# Shaping a nanobody against an ASCH domain protein

## The starting interface

The starting design is a 113-residue nanobody that rests against an ASCH domain protein from Jannaschia, using all three CDR loops and part of its framework. Both the structures and the binding outcomes described here are a computer model's predictions, not measurements.

Target sequence: MTSLQEIVDANPEAETFRFGDDAARCDAILALVRSGRKTATCEAARHYGPRGDAWPEVGRRDVALDWDGTPALMVETVAVETRRWSEMDEAFVAAQGEFRDLAHWQKVYRPYFAATGGWSDDMKIMCETFRMVEDYAGKAP

Starting nanobody: DVQLQASGGGSVQAGGSLRLSCVASQNFLDFFEVGWYRQVPGSQRERVALIVNSLTVVAGSVEGRFTISRDNAKNSIYLQMNNLKPEDSAVYYCRAISFFSYWGQGTQVTVSS

A model of the two together, with the target as the first chain:
């Protein structure tokens, strides 16, 4: 098993993160990435910038952790764009792999954005496409 | 809403020590990842040290010199910086991650040769 220390030593620019907001959702989302069904993610643009998280950059690799903090996957950013809420479409939502359709995505994300800084029809959303470049499952030393 | 306040920066001669503190407005037990980053003008923030769940990760450039710790009773994390070098001069930011990532405003560390 490759340790987090070994991974971050080899990848000094990599960020660590967890998908989802509980252990079960984290496991489910990791499975979607592993199967190739999830290749996109998004977040309100207001969380990025000099006073927040760094904007994703094409080619940057980051470490997805499982819920207990053990390295699960390495992902590489393939594309980054900004969309307004009103510009979200079925293709991007399908690439996120977690939603039935745009309406389902809206039903989940509107309350989420409202609770986490405000929702508006023209709010900007960071939209990232990525690929899995390493799967740490079963990679014991 | 989470507020992080970093402090403890200052000016010090090379070889000296400083201890940075970061206090959160809510319980640090709610964060699965906490850590310290630093930034020099014109560069991206770089990871200095993390606590992820129970694991500690320290950047190679500061290994053996910097120690991150957490005091849940004081709702704080610390960065003990020993044997400081001029290349350690930067603004140091604390970060905490639960559902969201939160950043402190930073504290300046200046190391003179």
């Amino acid at each position: 098993m490759t340790s987090l220390q070994e991974i971050v030593d080899a990848n000094p620019e990599a960020e660590t993160f967890r998908f989802g907001d509980d252990a079960a959702r984290c496991d489910a989302i990791l499975a979607l990435v592993r199967s190739g069904r999830k290749t996109a993610t998004c977040e309100a643009a207001r969380h990025y910038g000099p006073r927040g998280d760094a904007w994703p950059e094409v080619g940057r690799r980051d470490v997805a952790l499982d819920w207990d903090g053990t390295p699960a996957l390495m992902v590489e950013t393939v594309a980054v764009e900004t969309r307004r809420w009103s510009e979200m479409d079925e293709a991007f939502v399908a690439a996120q792999g977690e939603f039935r359709d745009l309406a389902h995505w809206q039903k989940v994300y509107r309350p989420y954005f409202a609770a986490t800084g405000g929702w508006s029809d023209d709010m900007k959303i960071m939209c990232e496409t990525f690929r899995m470049v390493e799967d740490y499952a079963g990679k014991a030393p | 809403d989470v507020q992080l306040q970093a402090s403890g920066g200052g000016s010090v001669q090379a070889g000296g020590s400083l201890r940075l503190s970061c206090v959160a407005s809510q319980n640090f037990l709610d964060f699965f990842e906490v850590g310290w980053y630093r930034q020099v003008p014109g560069s991206q923030r770089e990871r200095v040290a993390l606590i992820v769940n129970s694991l500690t990760v320290v950047a190679g450039s500061v290994e053996g010199r910097f120690t991150i710790s957490r005091d849940n009773a004081k709702n704080s994390i610390y960065l003990q910086m020993n044997n400081l070098k001029p290349e350690d001069s930067a603004v140091y930011y604390c970060r905490a991650i639960s559902f969201f990532s939160y950043w402190g405003q930073g504290t300046q560390v200046t190391v003179s040769s």

Residues are numbered sequentially along each chain, not by an antibody scheme. In CDR1, Phe32 lies against the target's Arg18 and Glu33 hydrogen-bonds to the target's Thr16. CDR2 meets a target helix at Leu4 and Gln5, and a loop at Asp68 and Gly69. In CDR3, Arg95 and Ser101 make polar contacts with acidic target residues, while Phe99 and Phe100 pack near the target's Tyr112. The framework contributes Arg45, Arg47 and Trp103.

Each design is made from the best one so far, the incumbent, and is compared with it.

## CDR3 and its target surface

The first design changes Arg95 to Gly and Ile97 to Phe, and it ranks far lower. In the starting design, Arg95 forms salt bridges with the target's Glu15 and Asp53, while Ile97 only grazes the target's Thr16. Glycine removes the positive side chain, phenylalanine adds bulk nearby, and the model finds no reliable placement for the nanobody. The lost charge is a plausible cause, but this pair cannot separate the two effects.

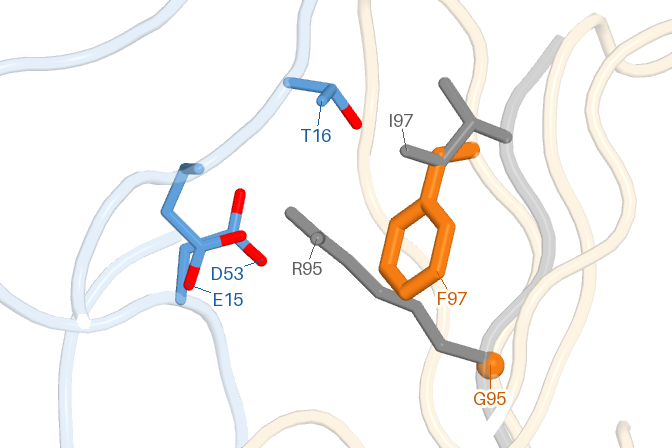
Arg95 to Gly and Ile97 to Phe are overlaid on the earlier pose near the target's Glu15, Thr16 and Asp53, with old side chains gray, new ones orange and target residues blue. In every panel, a dashed line is a polar contact in that particular model; a bond that most other predictions lack is treated as absent in the text.

Changing Phe99 to Tyr leaves predicted binding about the same. Phenylalanine packs against the target's Asp21 and Tyr112; tyrosine keeps both neighbors and also touches the target's Gly20. The ring appears to do the work here, with room for a hydroxyl but no evident reward for it. The starting design remains the incumbent.

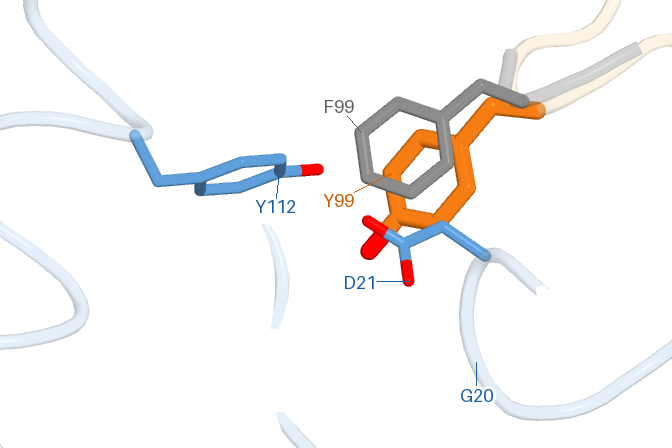
Phe99 to Tyr is shown with the target's Gly20, Asp21 and Tyr112.

Next door, Phe100 to Leu gives a better predicted binder. The phenylalanine lies against the target's His47, Tyr112 and Thr116, and leucine retains His47 and Thr116 while giving up Tyr112. A smaller, more flexible hydrophobic side chain may settle more comfortably here, although the contacts alone do not explain the gain. Leu100 is carried forward.

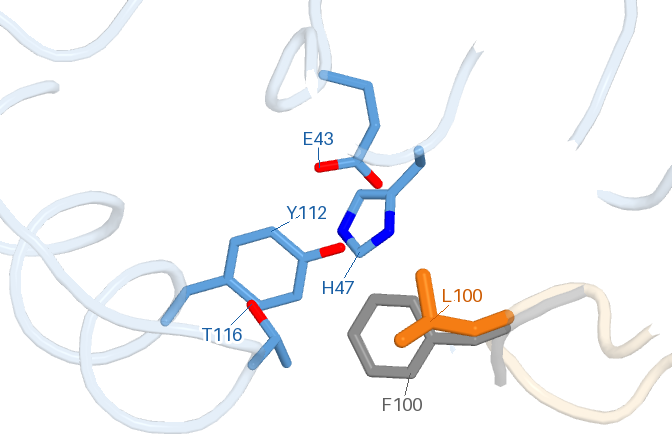
Phe100 to Leu is shown among the target's Glu43, His47, Tyr112 and Thr116.

Arg95 to Glu is predicted to diminish binding sharply. The change puts a negative charge where arginine pairs with the target's Glu15 and Asp53, and no dependable pose emerges. These acidic residues sit on separate loops, so a carboxylate between them would probably both remove a link and introduce repulsion.

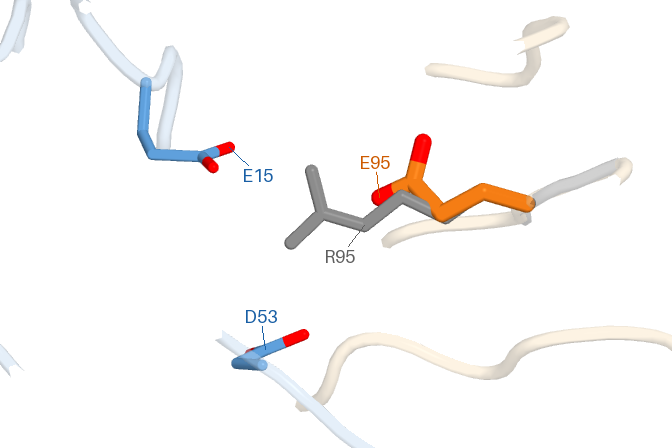
Arg95 to Glu is overlaid on the earlier pose beside the target's Glu15 and Asp53.

## The CDR1 and CDR2 contacts

A design combining Phe32 to Tyr with Thr56 to Pro ranks higher. In the incumbent, Phe32 packs against the target's Phe17 and Arg18; tyrosine stays on Arg18 and exchanges Phe17 for the target's Trp67. Position 56 only brushes the target's Gln5, whether it holds threonine or proline. Elsewhere, the nanobody's Tyr37 gains a hydrogen bond to the target's Glu15.

An aromatic ring suits an arginine neighbor because it can lie along the aliphatic stem or the flat charged tip, and proline may stiffen CDR2. Neither change can take the credit alone, and both enter the new incumbent.

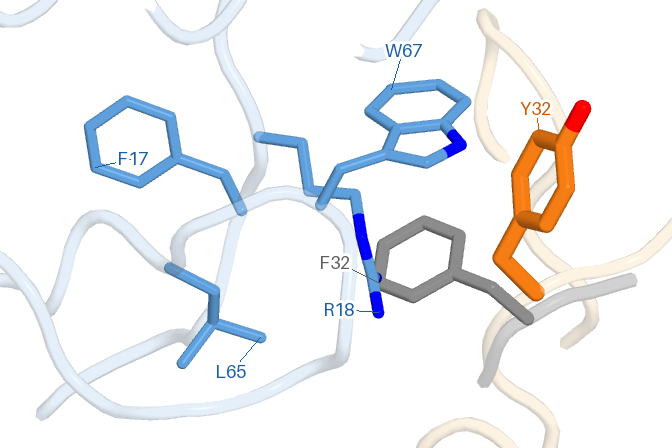
Phe32 to Tyr is shown with the target's Phe17, Arg18, Leu65 and Trp67.

With Asn53 to Trp and Val57 to Tyr, the nanobody is expected to be a much weaker binder. In the incumbent, its Asn53 hydrogen-bonds to the target's Arg18. Tryptophan instead bonds to the backbone of the target's Trp67 and leans on Asp68. Val57 rests on Leu4, Gln5 and Val8 of the target helix, whereas tyrosine keeps only Gln5 and Val8.

The hydrogen bonds from the nanobody's Tyr37 to the target's Glu15, and from its Val58 backbone to the target's Gln5, also disappear. The added bulk may push CDR2 out of position, though either ring could be responsible.

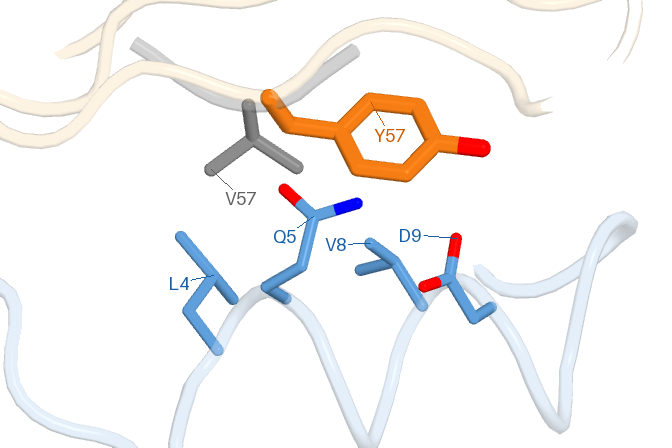
Val57 to Tyr is shown against the target's Leu4, Gln5, Val8 and Asp9.

## The acidic patch and the Arg18 surface

Arg95 to Met yields a far poorer predicted binder. Methionine is long and flexible like arginine, but it cannot form salt bridges with the target's Glu15 and Asp53, and the model no longer settles on a pose. With glycine, glutamate and methionine all faring badly, the likely requirement is positive charge at the end of a long side chain. Simply avoiding repulsion does not seem to be enough.

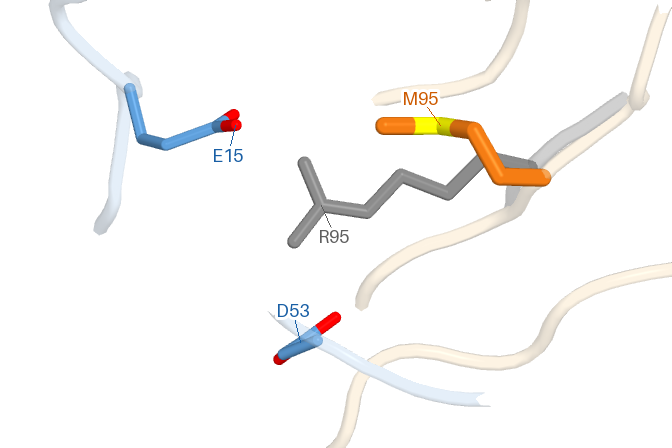
Arg95 to Met is overlaid on the earlier pose with the target's Glu15 and Asp53.

The design with Tyr32 to Glu ranks much lower. Tyrosine packs against the target's Arg18 and Trp67, and with glutamate the binding arrangement becomes uncertain. An acid might look like a natural partner for Arg18, but the result suggests that the broad face of a ring matters more here than a complementary charge.

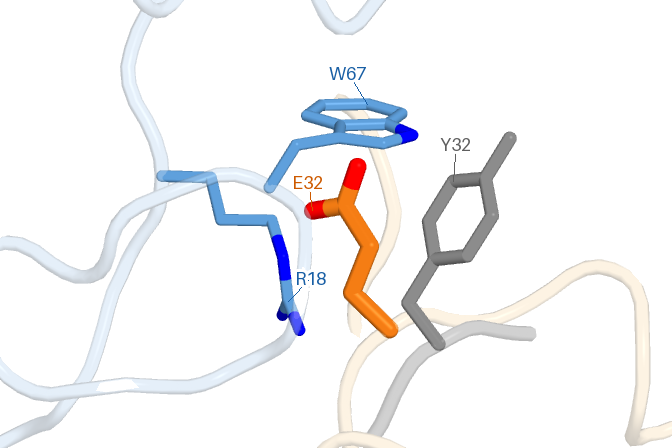
Tyr32 to Glu is overlaid on the earlier pose near the target's Arg18 and Trp67.

Ser101 to Lys is expected to make the nanobody a much weaker binder. Serine hydrogen-bonds to the target's Asp53, and lysine replaces that bond with a salt bridge. However, the neighboring Leu100 loses contact with the target's His47. The longer side chain may shift CDR3, so that an attractive charge pair comes at the expense of the loop's fit.

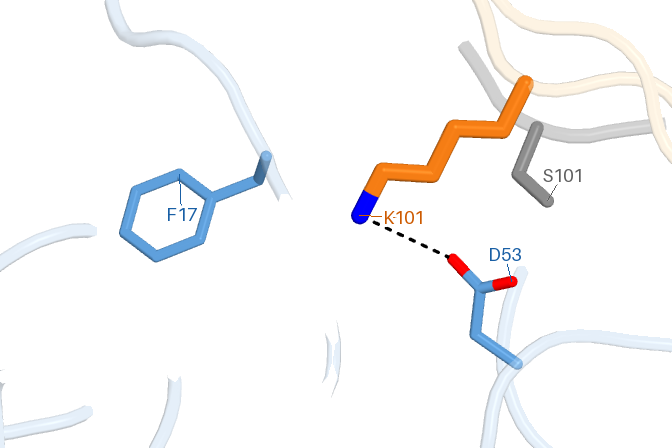
Ser101 to Lys is shown with the target's Phe17 and Asp53.

Changing Ser101 to Thr also produces a far poorer predicted binder. Threonine keeps a hydroxyl, yet it merely rests against the target's Asp53 without the hydrogen bond, and the nanobody's Phe99 loses the contact it has in the incumbent with the target's Gly20. One added methyl group seems enough to disturb the geometry. Together with lysine, this points to a site with very little spare room.

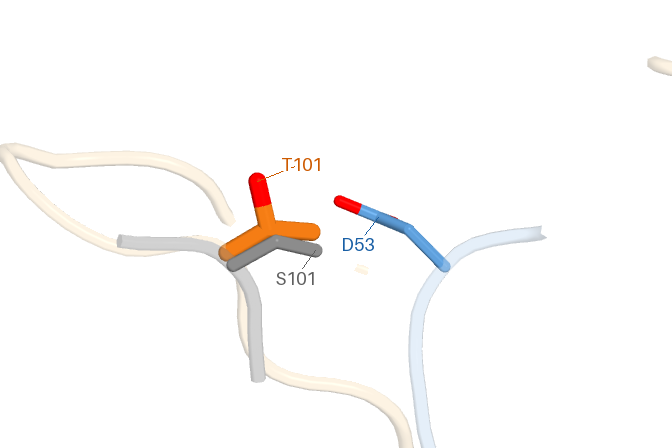
Ser101 to Thr is shown beside the target's Asp53.

Tyr32 to Gln is predicted to diminish binding greatly. The ring that lies against the target's Arg18 and Trp67 gives way to a flexible amide, and no convincing complex is found. Because glutamine is neutral, glutamate's charge is unlikely to be the whole explanation for the earlier result. Both changes remove the aromatic surface.

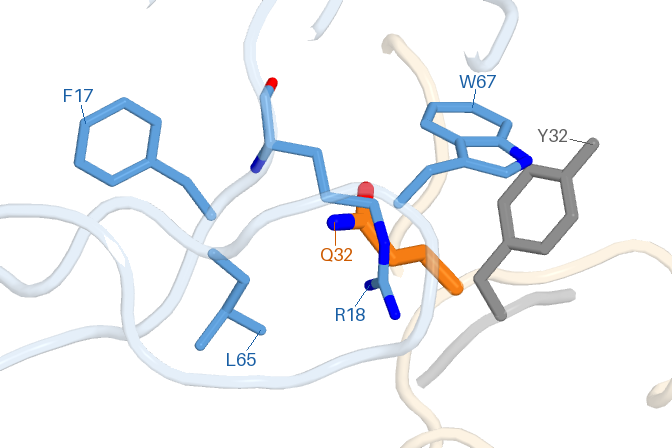
Tyr32 to Gln is overlaid on the earlier pose among the target's Phe17, Arg18, Leu65 and Trp67.

Pro56 to Met together with Ser101 to Asp ranks far below the incumbent. Proline has only a glancing contact with the target's Gln5, whereas serine donates a hydrogen bond to the target's Asp53. The new design cannot be placed with confidence. Aspartate is larger than serine and would face a like charge, which makes it the likelier cause, but methionine's effect is not isolated.

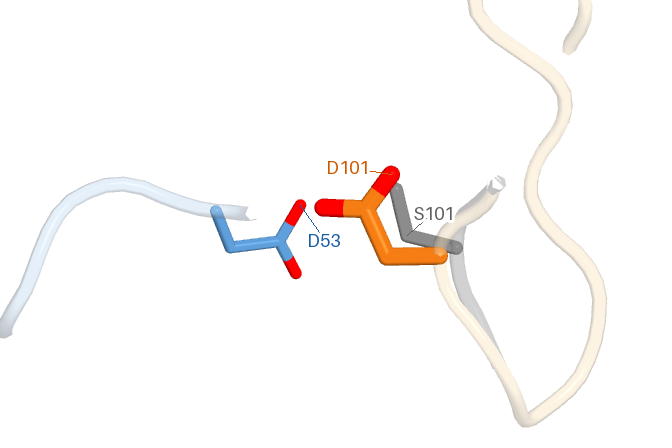
Ser101 to Asp is overlaid on the earlier pose next to the target's Asp53.

## CDR2 along the helix

Changing Pro56 to Thr and Val58 to Phe leaves the ranking essentially level. Position 56 still only skims the target's Gln5, and position 58 keeps its hydrogen bond to that residue. This bond comes from the nanobody's backbone, which may explain why a much larger side chain is tolerated. Proline does not appear essential, at least alongside Phe58. The incumbent stays, with Pro56 and Val58.

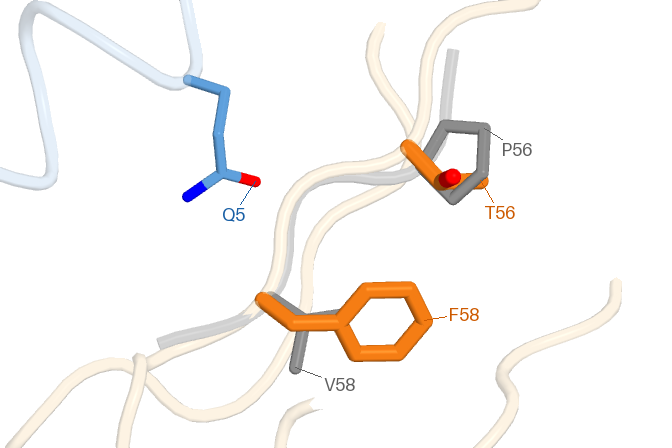
Val58 to Phe and Pro56 to Thr are shown with the target's Gln5.

## Around Thr16 and Arg18

Glu33 to Tyr makes the nanobody a much poorer predicted binder. Glutamate hydrogen-bonds to the target's Thr16, and with tyrosine the model offers no trustworthy pose. Tyrosine can form hydrogen bonds too, but its rigid ring may be too bulky to put a polar group in the same place.

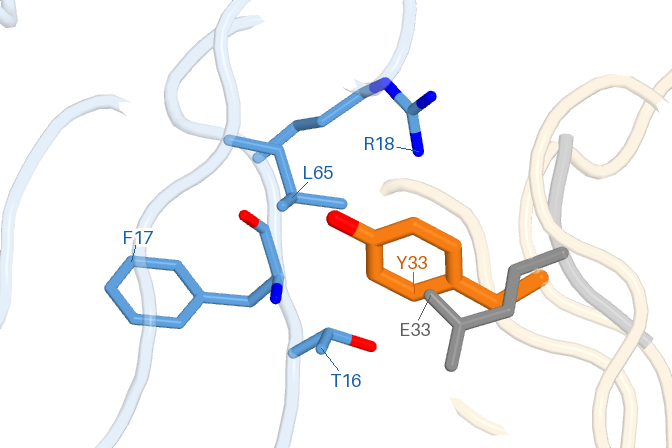
Glu33 to Tyr is overlaid on the earlier pose near the target's Thr16, Phe17, Arg18 and Leu65.

A design with Tyr32 to Ile and Phe99 to Leu is expected to be a far weaker binder. It removes the ring lying on the target's Arg18 and Trp67, along with the ring lying on the target's Gly20, Asp21 and Tyr112. Its position on the target is left unresolved. Both replacements are hydrophobic, so flat shape may matter at one or both sites, but the loss cannot be assigned to either.

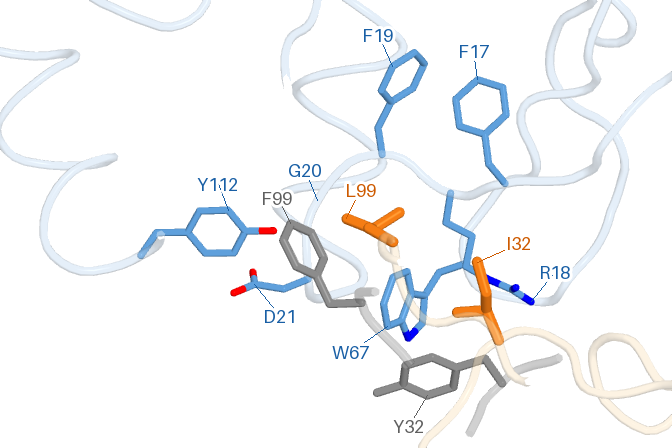
Phe99 to Leu and Tyr32 to Ile are overlaid on the earlier pose with the target's Phe17 through Asp21, Trp67 and Tyr112.

Glu33 to Gln is predicted to boost binding greatly. Glutamine preserves the hydrogen bond to the target's Thr16. Elsewhere, the nanobody's Arg47 gains a bond to the backbone of the target's Asn11, while its Tyr37 loses the bond to the target's Glu15.

These small shifts do not by themselves explain so large a gain. A reasonable inference is that glutamine keeps glutamate's shape and reach while removing a negative charge from a face that meets the target's Glu15 and Asp53. Tyrosine also removes the charge, but does not preserve the shape. The Gln33 design becomes the incumbent.

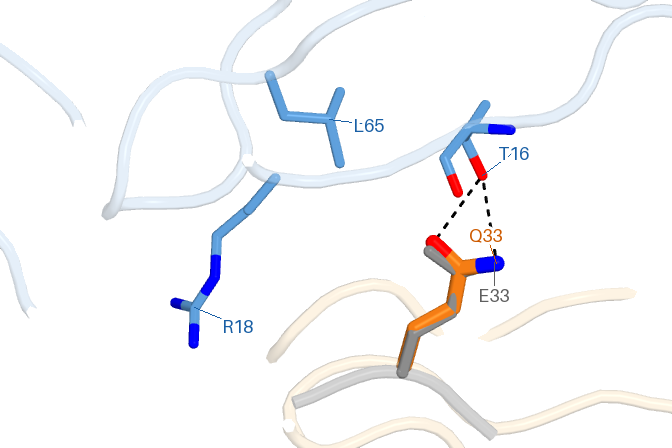
Glu33 to Gln is shown with the target's Thr16, Arg18 and Leu65.

Combining Tyr32 to Asn with Val57 to Leu gives a poorer predicted binder. In this incumbent, Tyr32 both packs against the target's Arg18 and hydrogen-bonds to its backbone; asparagine retains only the packing. Leucine touches the target's Leu4 and Gln5, just as valine does.

The nanobody's Gln33 adds packing and a backbone hydrogen bond at the target's Thr16, but its Arg47 loses the target's Asn11 and its Val52 loses the target's Gly69. The decline fits a preference for a ring at position 32, although a pose survives here and leucine may share responsibility.

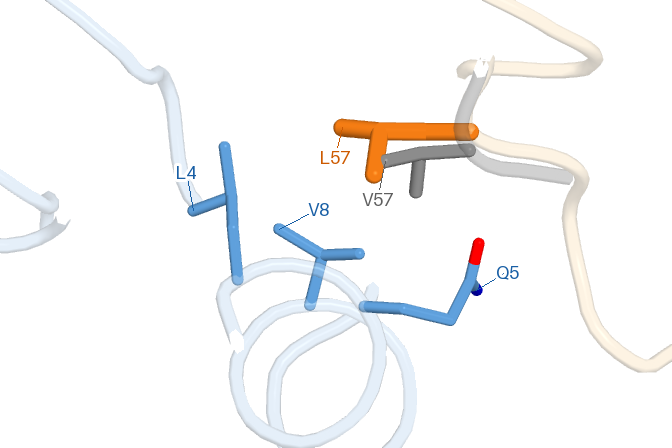
Val57 to Leu is shown against the target's Leu4, Gln5 and Val8.

The design carrying Tyr32 to Ile and Ser101 to Tyr ranks far lower. Isoleucine offers neither the ring nor the hydroxyl with which Tyr32 meets the target's Arg18, and a large ring replaces the small serine bonded to the target's Asp53. The model cannot dock this design reliably. Given the earlier results at both positions, either change could be sufficient.

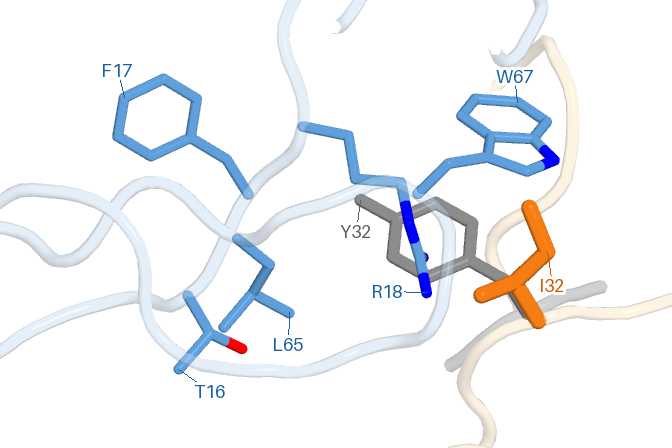
Tyr32 to Ile is shown with the target's Thr16, Phe17, Arg18, Leu65 and Trp67.

## What the target favors

The best design overall carries Phe32 to Tyr, Glu33 to Gln, Thr56 to Pro and Phe100 to Leu. It ranks far higher than the starting nanobody, and its interface is predicted with confidence.

Final nanobody: DVQLQASGGGSVQAGGSLRLSCVASQNFLDFYQVGWYRQVPGSQRERVALIVNSLPVVAGSVEGRFTISRDNAKNSIYLQMNNLKPEDSAVYYCRAISFLSYWGQGTQVTVSS

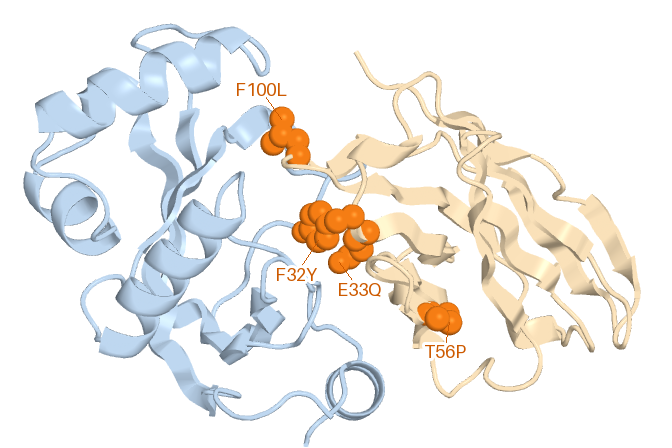
The whole final complex is shown with the target pale blue, the nanobody pale orange and the side chains that differ from the start as orange spheres.

The predictions favor a binder that serves the target's acidic patch precisely. Arg95 supplies a long, positive side chain for the target's Glu15 and Asp53, and Ser101 supplies a small hydrogen-bond donor for Asp53. At binder position 33, neutral glutamine is preferred for the bond to the target's Thr16.

Around this polar core, the modelled interface favors an aromatic ring at binder position 32 against the target's Arg18. It accepts phenylalanine or tyrosine at 99, near the target's Asp21 and Tyr112, and prefers leucine to phenylalanine at 100, against the target's Glu43, His47 and Thr116. Binder positions 56 and 58 appear more permissive. The framework's Arg45, Arg47 and Trp103, and Val52 in CDR2, also contact the target, but their preferences are untested.

The predictions argue against removing the charge at binder position 95, enlarging Ser101, giving up the ring at 32, placing an acid or a bulky ring at 33, and putting large aromatics at 53 and 57 together.